# Minibinder variants against the DjlA N-terminal domain

Target: Co-chaperone DjlA N-terminal domain-containing protein, from Burkholderiaceae: MDPDDVIRRFEELALDDDQDLDVDDAIALLAALLADDAIEGKERAALEQVGATLYRVGLNERVIAAAKRRR

Starting binder, 85 residues: MSEKFIYILNIVISILHHLVDRAINDHHHHHHDDDDDDIITIIILDAAEEAADILINLLLDDDGHSDELIERFERLLRLVRRLRR

Predicted complex (target, then binder):
Amino acid sequence: MDPDDVIRRFEELALDDDQDLDVDDAIALLAALLADDAIEGKERAALEQVGATLYRVGLNERVIAAAKRRR
Amino acid sequence: MSEKFIYILNIVISILHHLVDRAINDHHHHHHDDDDDDIITIIILDAAEEAADILINLLLDDDGHSDELIERFERLLRLVRRLRR
């Protein structure tokens, strides 16, 4: 799937309150936005930090789900 | 501050708001499974707080005045902090 198509789809999801946007969707959207070279410097670093924070949430959700299955 | 960056920030605040709303909705469900849903909610709220704090500090650092964006992130931050108490 082309990154521009992913961005357009996620814009539609974010604007539609009826859609359920999860953390993985948010990570993919942010990553697609950062693939563009137009963002640099402090602005890029801040968005990369936000992306890392969201990525960590996704990892924690998988860990919790795996622990839940083991019990 | 570039027009592209402002566009991205408007999307980011919408994403964070959706994640917080979803976390609140899951927390209010009468899920009797266990405390794992509460842990996931706390993790999402922590991430939303961290993200908002990063972006507010960037916007305040000097760039032109995006007072409206700062207010939107500050309102999200106040909501998250209220929920985490």

All structures here are models, and every verdict on binding rests on a predicted interface score, not on an experiment.

## M1S and I8T

The first variant carried two mutations in the binder's N-terminal region. Met1, in the leading loop, made no lasting contact with the target. Ile8, on helix 1, sat against target Leu33, Ile39 and Leu47, a greasy patch. M1S put a small polar residue at the tip, and I8T swapped a bulky hydrophobic side chain for a smaller one with a hydroxyl.

Relative to the starting design, M1S plus I8T was predicted to make the binder a better binder of the target. Both mutations were carried forward.

Thr8 kept all three of Ile8's contacts, while Ser1 came only marginally near target Ala38 and Ile39. Nearby, binder Lys4 gained a hydrogen bond to the backbone of target Leu33. A smaller residue at position 8 may have let the helix settle more comfortably, but the two mutations were not separated.

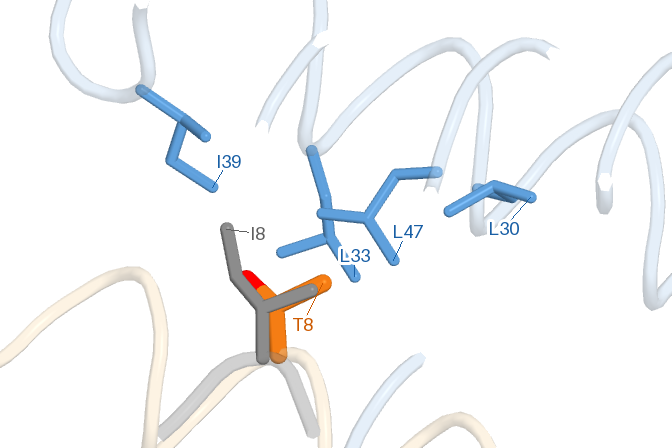
Close-up of I8T, with the old side chain in gray, the new one in orange and target residues Leu30, Leu33, Ile39 and Leu47 in blue. The close-ups each come from a single predicted structure, whose polar contacts are dashed; the text goes by what most predictions agree on, which may be fewer bonds.

## I40M and A51M

Both mutations fell on helix 2 of the binder. Ile40 rested on target Ile64, and Ala51 touched target Val50 with its short methyl group. Each was replaced by methionine, which is long, flexible and hydrophobic.

The I40M plus A51M variant was a keeper: it was predicted to bind the target better, and it became the incumbent.

Met40 held on to Ile64 and added target Glu61. Met51 held on to Val50 and added target Thr53 and Leu54. Some neighboring contacts disappeared, including Ile39 with target Ile64 and Ile43 with target Val57. The likely gain was the extra reach of the methionines, though their shares cannot be told apart.

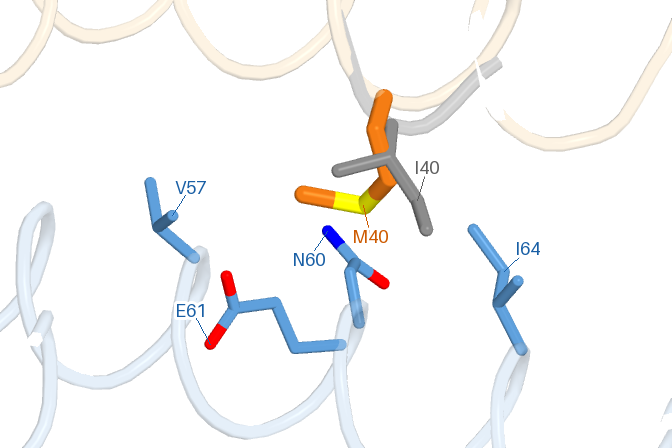
Close-up of I40M with target residues Val57, Asn60, Glu61 and Ile64.

## M51F

This variant revisited position 51 alone. Met51 lay against target Val50, Thr53 and Leu54. Phenylalanine is also hydrophobic, but its ring is rigid where methionine's chain is flexible.

Applied to the incumbent, M51F was predicted to disfavor binding strongly, and Met51 stayed.

The model no longer placed the binder with confidence, so there were no new contacts to interpret. With a single mutation, the effect belongs to Phe51. A stiff ring probably fitted this spot less well than a flexible chain.

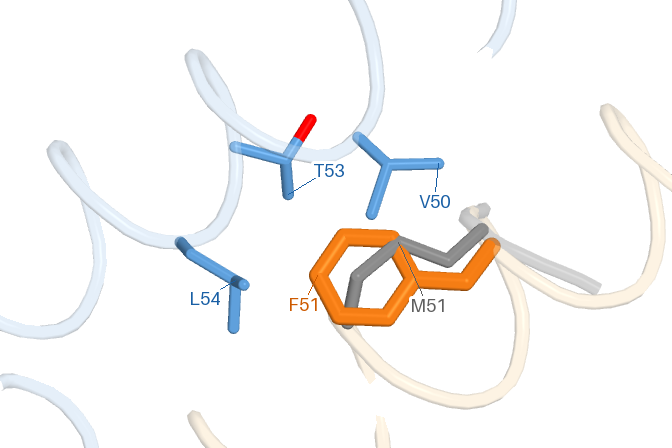
Close-up of M51F with target residues Val50, Thr53 and Leu54.

## D36N and L55D

Asp36, near the start of helix 2, formed a salt bridge with target Arg71 and also lay against target Ile64 and Lys68. Leu55, further along the same helix, sat on target Val50. D36N removed a negative charge beside two basic residues, and L55D put one beside a hydrophobic residue.

In our computational screen, D36N plus L55D was predicted to weaken binding greatly. The incumbent was unchanged.

Again the binding pose was uncertain, so the contacts could not be compared. Both changes ran against the local chemistry: asparagine cannot form a salt bridge with Arg71, and a charged aspartate is a poor partner for Val50. Which one did more harm is unknown.

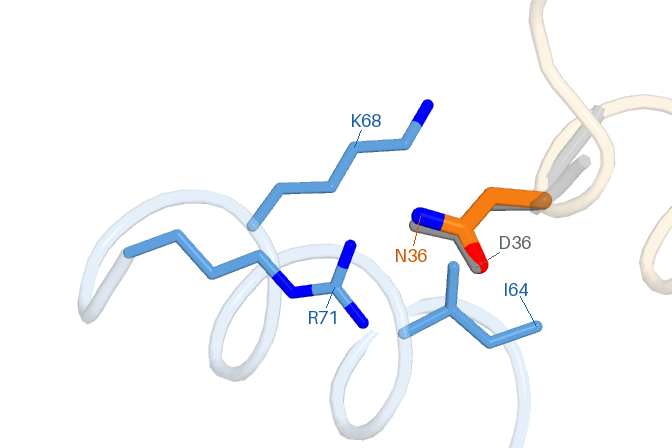
Close-up of D36N with target residues Ile64, Lys68 and Arg71.

## D36W and D37Q

Asp36 still had its salt bridge with target Arg71 and its contacts with Ile64 and Lys68. Its neighbor Asp37 came only loosely near Lys68. D36W traded charge for a large aromatic surface, and D37Q traded charge for a neutral polar side chain.

Relative to the incumbent, D36W plus D37Q was predicted to make an equivalent binder of the target. The pair was not carried forward.

Trp36 lost the salt bridge but covered target Ile64, Ala67 and Lys68, and Gln37 formed a hydrogen bond with Lys68. The new contacts may have offset the lost charge pairing.

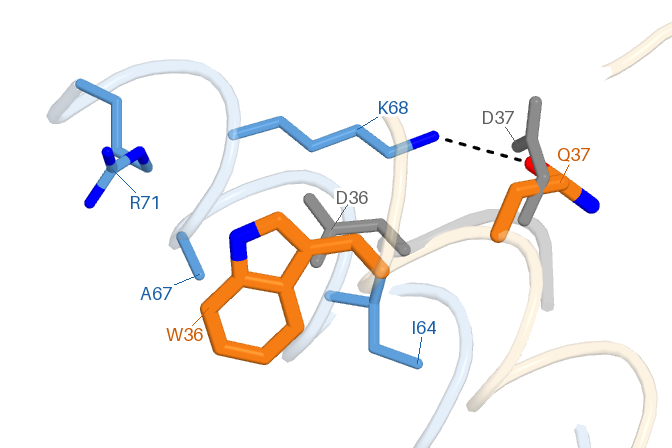
Close-up of D36W and D37Q with target residues Ile64, Ala67, Lys68 and Arg71.

## V12W and S14W

Two tryptophans were placed on helix 1. Val12 faced target Leu30, Leu47 and Val50 but hardly reached them. Ser14 had only slight contact with target Ala14 and Leu15.

The V12W plus S14W variant was a drop, predicted to bind the target much worse. Val12 and Ser14 remained.

Trp12 did reach target Leu30, Val50 and Leu54, and Trp14 lay on Ala14. Meanwhile, Lys4 lost its hydrogen bond to the Leu33 backbone and its contacts with Leu33 and Ala38. One or both of the large side chains may have shifted helix 1, but the variant does not show which.

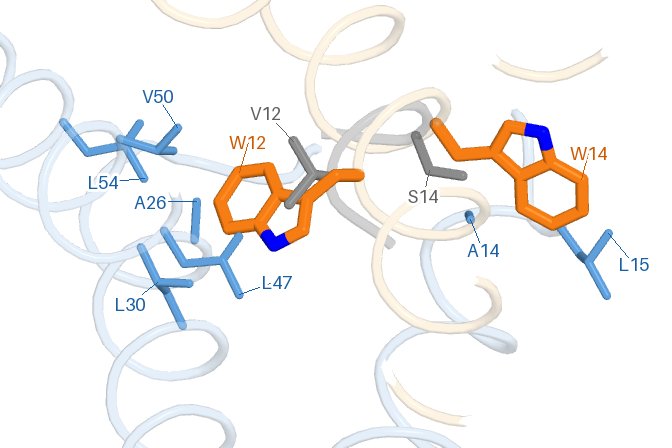
Close-up of V12W and S14W with target residues Ala14, Leu15, Ala26, Leu30, Leu47, Val50 and Leu54.

## T8V and L9M

Thr8 lay against target Leu33, Ile39 and Leu47. Next to it, Leu9 only grazed Leu47. T8V replaced the hydroxyl with a methyl group at nearly the same size, and L9M exchanged one hydrophobic side chain for a more flexible one.

Applied to the incumbent, T8V plus L9M was predicted to be binding-neutral, so Thr8 and Leu9 were kept.

Val8 repeated Thr8's contacts, and Met9 still only grazed Leu47. A few neighboring contacts were lost, including Lys4 and Tyr7 with target Leu33. The similar shapes of threonine and valine probably explain why little changed.

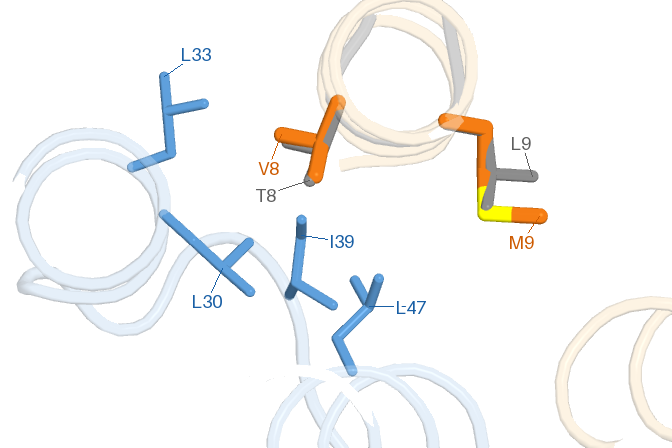
Close-up of T8V and L9M with target residues Leu30, Leu33, Ile39 and Leu47.

## V12F and R85Q

Position 12 came up again, still holding a valine that hardly reached target Leu30, Leu47 and Val50. V12F introduced a mid-sized aromatic ring. The second mutation, R85Q, altered the last residue of the binder, which had no lasting contact with the target.

In our computational screen, V12F plus R85Q was predicted to strengthen binding. Both were carried forward into a new incumbent.

Phe12 settled among target Ala26, Leu29, Leu30, Val50 and Leu54, while Gln85 touched nothing. Lys4 also gained a salt bridge with target Asp4. The contacts suggest that Phe12, a hydrophobic ring among hydrophobic residues, supplied the benefit, although R85Q was not tested apart from it.

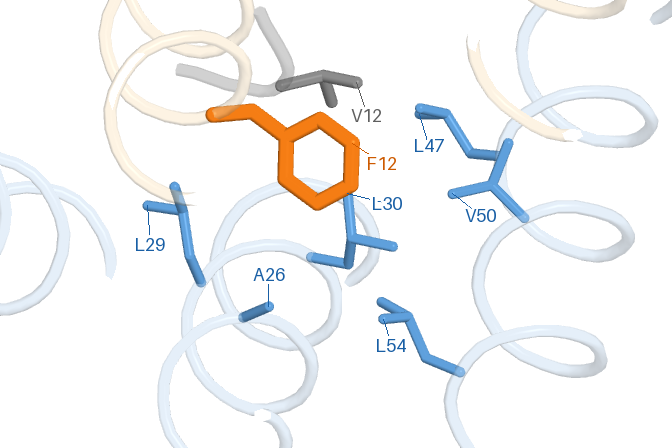
Close-up of V12F with target residues Ala26, Leu29, Leu30, Leu47, Val50 and Leu54.

## K4A and R22K

These mutations changed two basic residues on helix 1. Lys4 formed salt bridges with target Asp4 and Asp36 and lay against Ile7 and Leu33. Arg22 formed a salt bridge with target Asp20, a hydrogen bond to the backbone of Leu21 and a contact with Asp22. K4A removed a charge; R22K preserved one.

Relative to the incumbent, K4A plus R22K was predicted to make a poorer binder of the target. Lys4 and Arg22 stayed.

Ala4 had no lasting contact with the target. Lys22 kept the salt bridge and the hydrogen bond but lost the contact with Asp22. The larger loss was at position 4, so the missing charge there is the likelier cause, though not an isolated one.

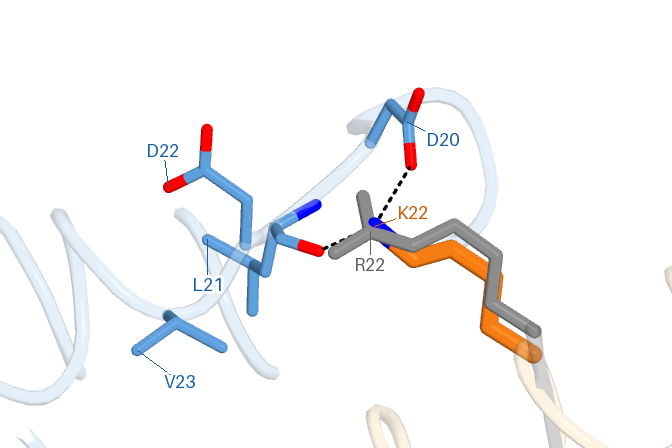
Close-up of R22K with target residues Asp20, Leu21, Asp22 and Val23.

## S1F and L19M

Ser1 made only slight contact with target Asp36 and Ala38. Leu19, on helix 1, lay against target Asp22 and Val23. S1F brought a large hydrophobic ring to the N-terminus, and L19M made a mild hydrophobic exchange.

The S1F plus L19M variant was a drop, predicted to bind the target worse. The incumbent held.

Phe1 lay against target Glu43, and Met19 kept both of Leu19's contacts. Elsewhere, Arg22 lost its hydrogen bond to the Leu21 backbone. A hydrophobic ring gains little from a charged glutamate, which may be part of the reason, but the mutations were not separated.

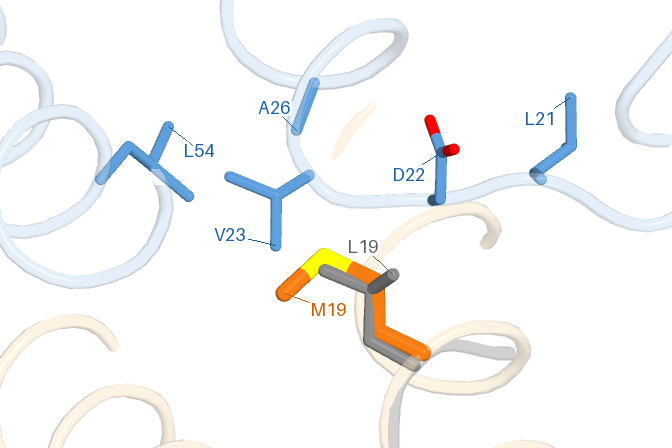
Close-up of L19M with target residues Leu21, Asp22, Val23, Ala26 and Leu54.

## D36E and I43V

Both mutations were conservative and on helix 2. Asp36 had its salt bridge with target Arg71 and contacts with Ile64 and Lys68. Ile43 lay against target Val57 and Asn60. D36E lengthened an acid by one carbon, and I43V shortened a hydrophobic side chain by one.

Applied to the incumbent, D36E plus I43V was predicted to be binding-neutral. Neither was adopted.

Glu36 and Val43 reproduced every contact of the residues they replaced. Retaining both the charge and the hydrophobic character probably accounts for the result.

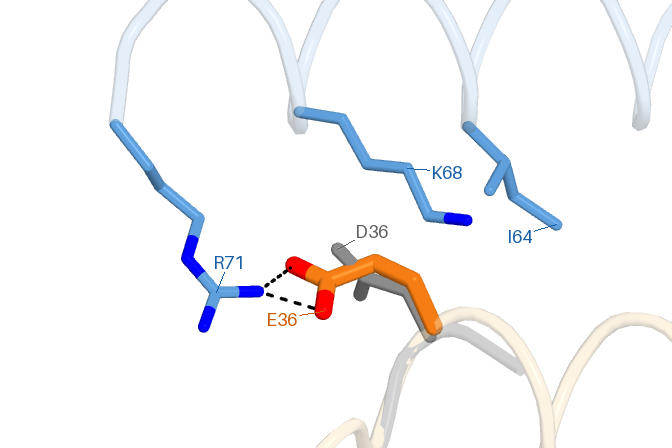
Close-up of D36E with target residues Ile64, Lys68 and Arg71.

## Y7M and A47E

Tyr7, on helix 1, lay against target Ile7 and Glu11 and formed a hydrogen bond with Glu11. Ala47, on helix 2, came loosely near target Thr53 and Val57. Y7M removed a hydroxyl and a ring; A47E added a long acidic side chain.

In our computational screen, Y7M plus A47E was predicted to weaken binding greatly, and the incumbent remained in place.

Met7 kept Ile7 but lost Glu11 entirely. Glu47 gained a salt bridge with target Arg56 and contacts with Thr53 and Val57, yet the variant still fell well short. Losing the polar partner for Glu11 is a plausible cause, but a harmful effect of A47E cannot be excluded.

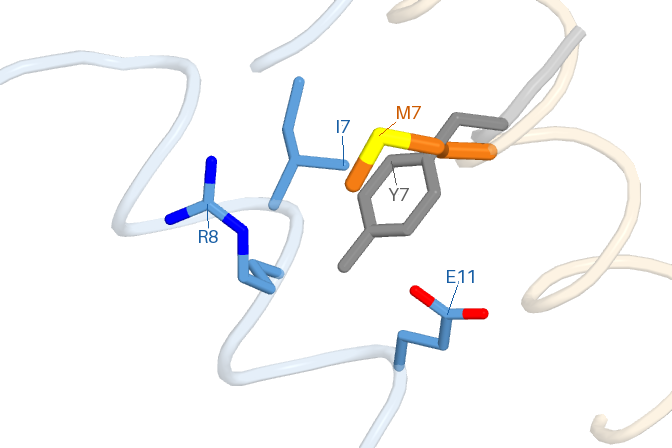
Close-up of Y7M with target residues Ile7, Arg8 and Glu11.

## L9F

Leu9, on helix 1, grazed target Leu47 and did little else at the interface. This variant changed it alone, to a larger aromatic residue.

Relative to the incumbent, L9F was predicted to make a much poorer binder of the target. Leu9 was retained.

Phe9 had no lasting contact with the target, and neighboring Tyr7 lost its hydrogen bond and its packing with Glu11. The added bulk probably disturbed this stretch of helix 1 without earning any contact of its own.

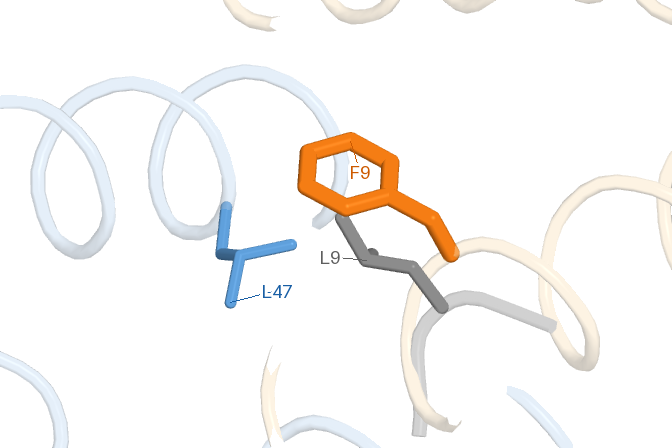
Close-up of L9F with target residue Leu47.

## I44F and M51Y

Ile44, on helix 2, came only loosely near target Val57. Met51 lay against target Val50, Thr53 and Leu54. Both were replaced by aromatics, and tyrosine also brought a hydroxyl to position 51.

The I44F plus M51Y variant was a drop, predicted to bind the target much worse. Ile44 and Met51 stayed.

No dependable pose emerged, so neither new side chain could be assigned contacts. The result fits the earlier failure of Phe51 and suggests that a rigid ring is unwelcome there, but I44F may have contributed.

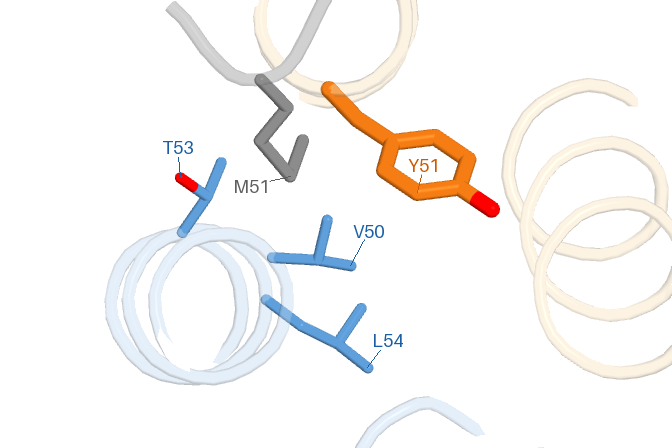
Close-up of M51Y with target residues Val50, Thr53 and Leu54.

## L58V

Leu58, near the end of helix 2, lay against target Lys42, Glu43 and Ala46. Valine is also hydrophobic, but shorter.

Applied to the incumbent, L58V was predicted to favor binding, and it was carried forward.

Val58 kept the same three contacts, and Phe5 on helix 1 gained one with target Ile39. This was a lone mutation, so the gain belongs to it, but the contacts do not really explain it. A slightly better fit of the smaller side chain is possible.

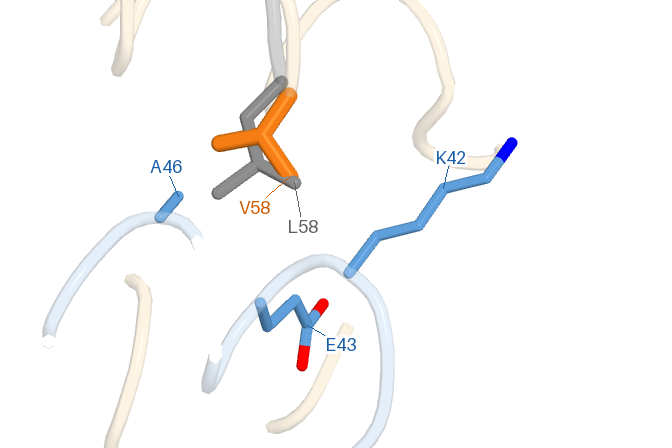
Close-up of L58V with target residues Lys42, Glu43 and Ala46.

## R22L and M51L

Arg22 had its salt bridge with target Asp20, its hydrogen bond to the Leu21 backbone and its contact with Asp22. Met51 still lay against target Val50, Thr53 and Leu54. Leucine replaced both, removing a charge at position 22 and shortening a hydrophobic side chain at position 51.

In our computational screen, R22L plus M51L was predicted to weaken binding greatly. The incumbent kept Arg22 and Met51.

Leu22 had no lasting contact with the target, whereas Leu51 matched all of Met51's. That points to the lost charge beside two aspartates as the likelier cause, though M51L was never tested alone.

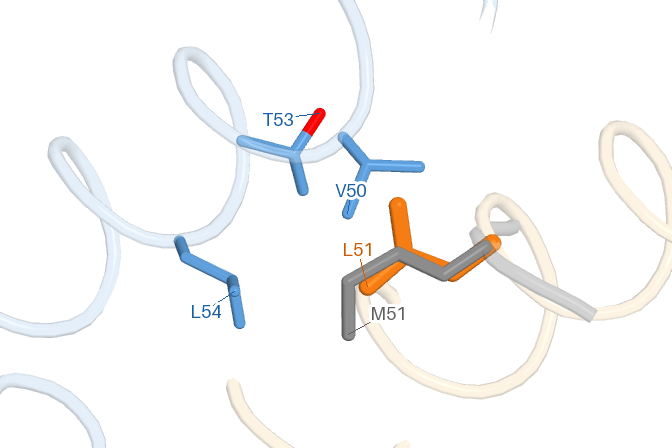
Close-up of M51L with target residues Val50, Thr53 and Leu54.

## Final design

The last incumbent was the best design overall, predicted to bind far better than the start. It carried M1S, I8T, V12F, I40M, A51M, L58V and R85Q.

Final binder: SSEKFIYTLNIFISILHHLVDRAINDHHHHHHDDDDDDIMTIIILDAAEEMADILINVLLDDDGHSDELIERFERLLRLVRRLRQ

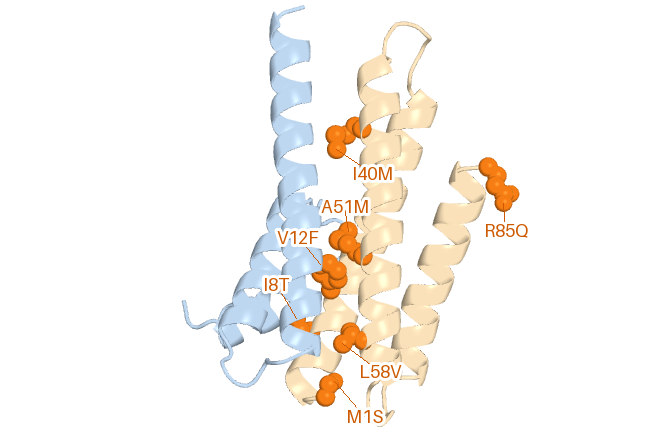
The whole final complex, with the target in pale blue, the binder in pale orange and the side chains that differ from the start as orange spheres.

## What this target wants from a binder

The predictions favored two helices with hydrophobic faces and well-placed charges at the edges. On helix 1, Phe12 filled a pocket lined by target Ala26, Leu29, Leu30, Val50 and Leu54. A ring of that size was favored there; tryptophan failed, though only alongside S14W. Position 8 accepted threonine or valine, and position 9 was best left as leucine, since phenylalanine was strongly disfavored.

On helix 2, position 51 favored a flexible hydrophobic chain. Methionine did well, phenylalanine failed alone and tyrosine failed in company. Met40 suited the surface around target Glu61 and Ile64, and a compact valine suited position 58.

The target's acidic residues called for basic partners: Lys4 for Asp4 and Asp36, and Arg22 for Asp20 and Asp22. Variants that removed either charge fared worse, always with a second mutation present. Tyr7 appeared valuable for its hydrogen bond with Glu11, with the same caveat. Near target Lys68 and Arg71, position 36 tolerated aspartate, glutamate or, together with D37Q, tryptophan.

The predictions advise against oversized aromatics where space seems short, a charge facing Val50, and the loss of basic residues beside the aspartates. One untested concern remains: binder Asp62 sits close to target Glu43, and the two negative charges should repel.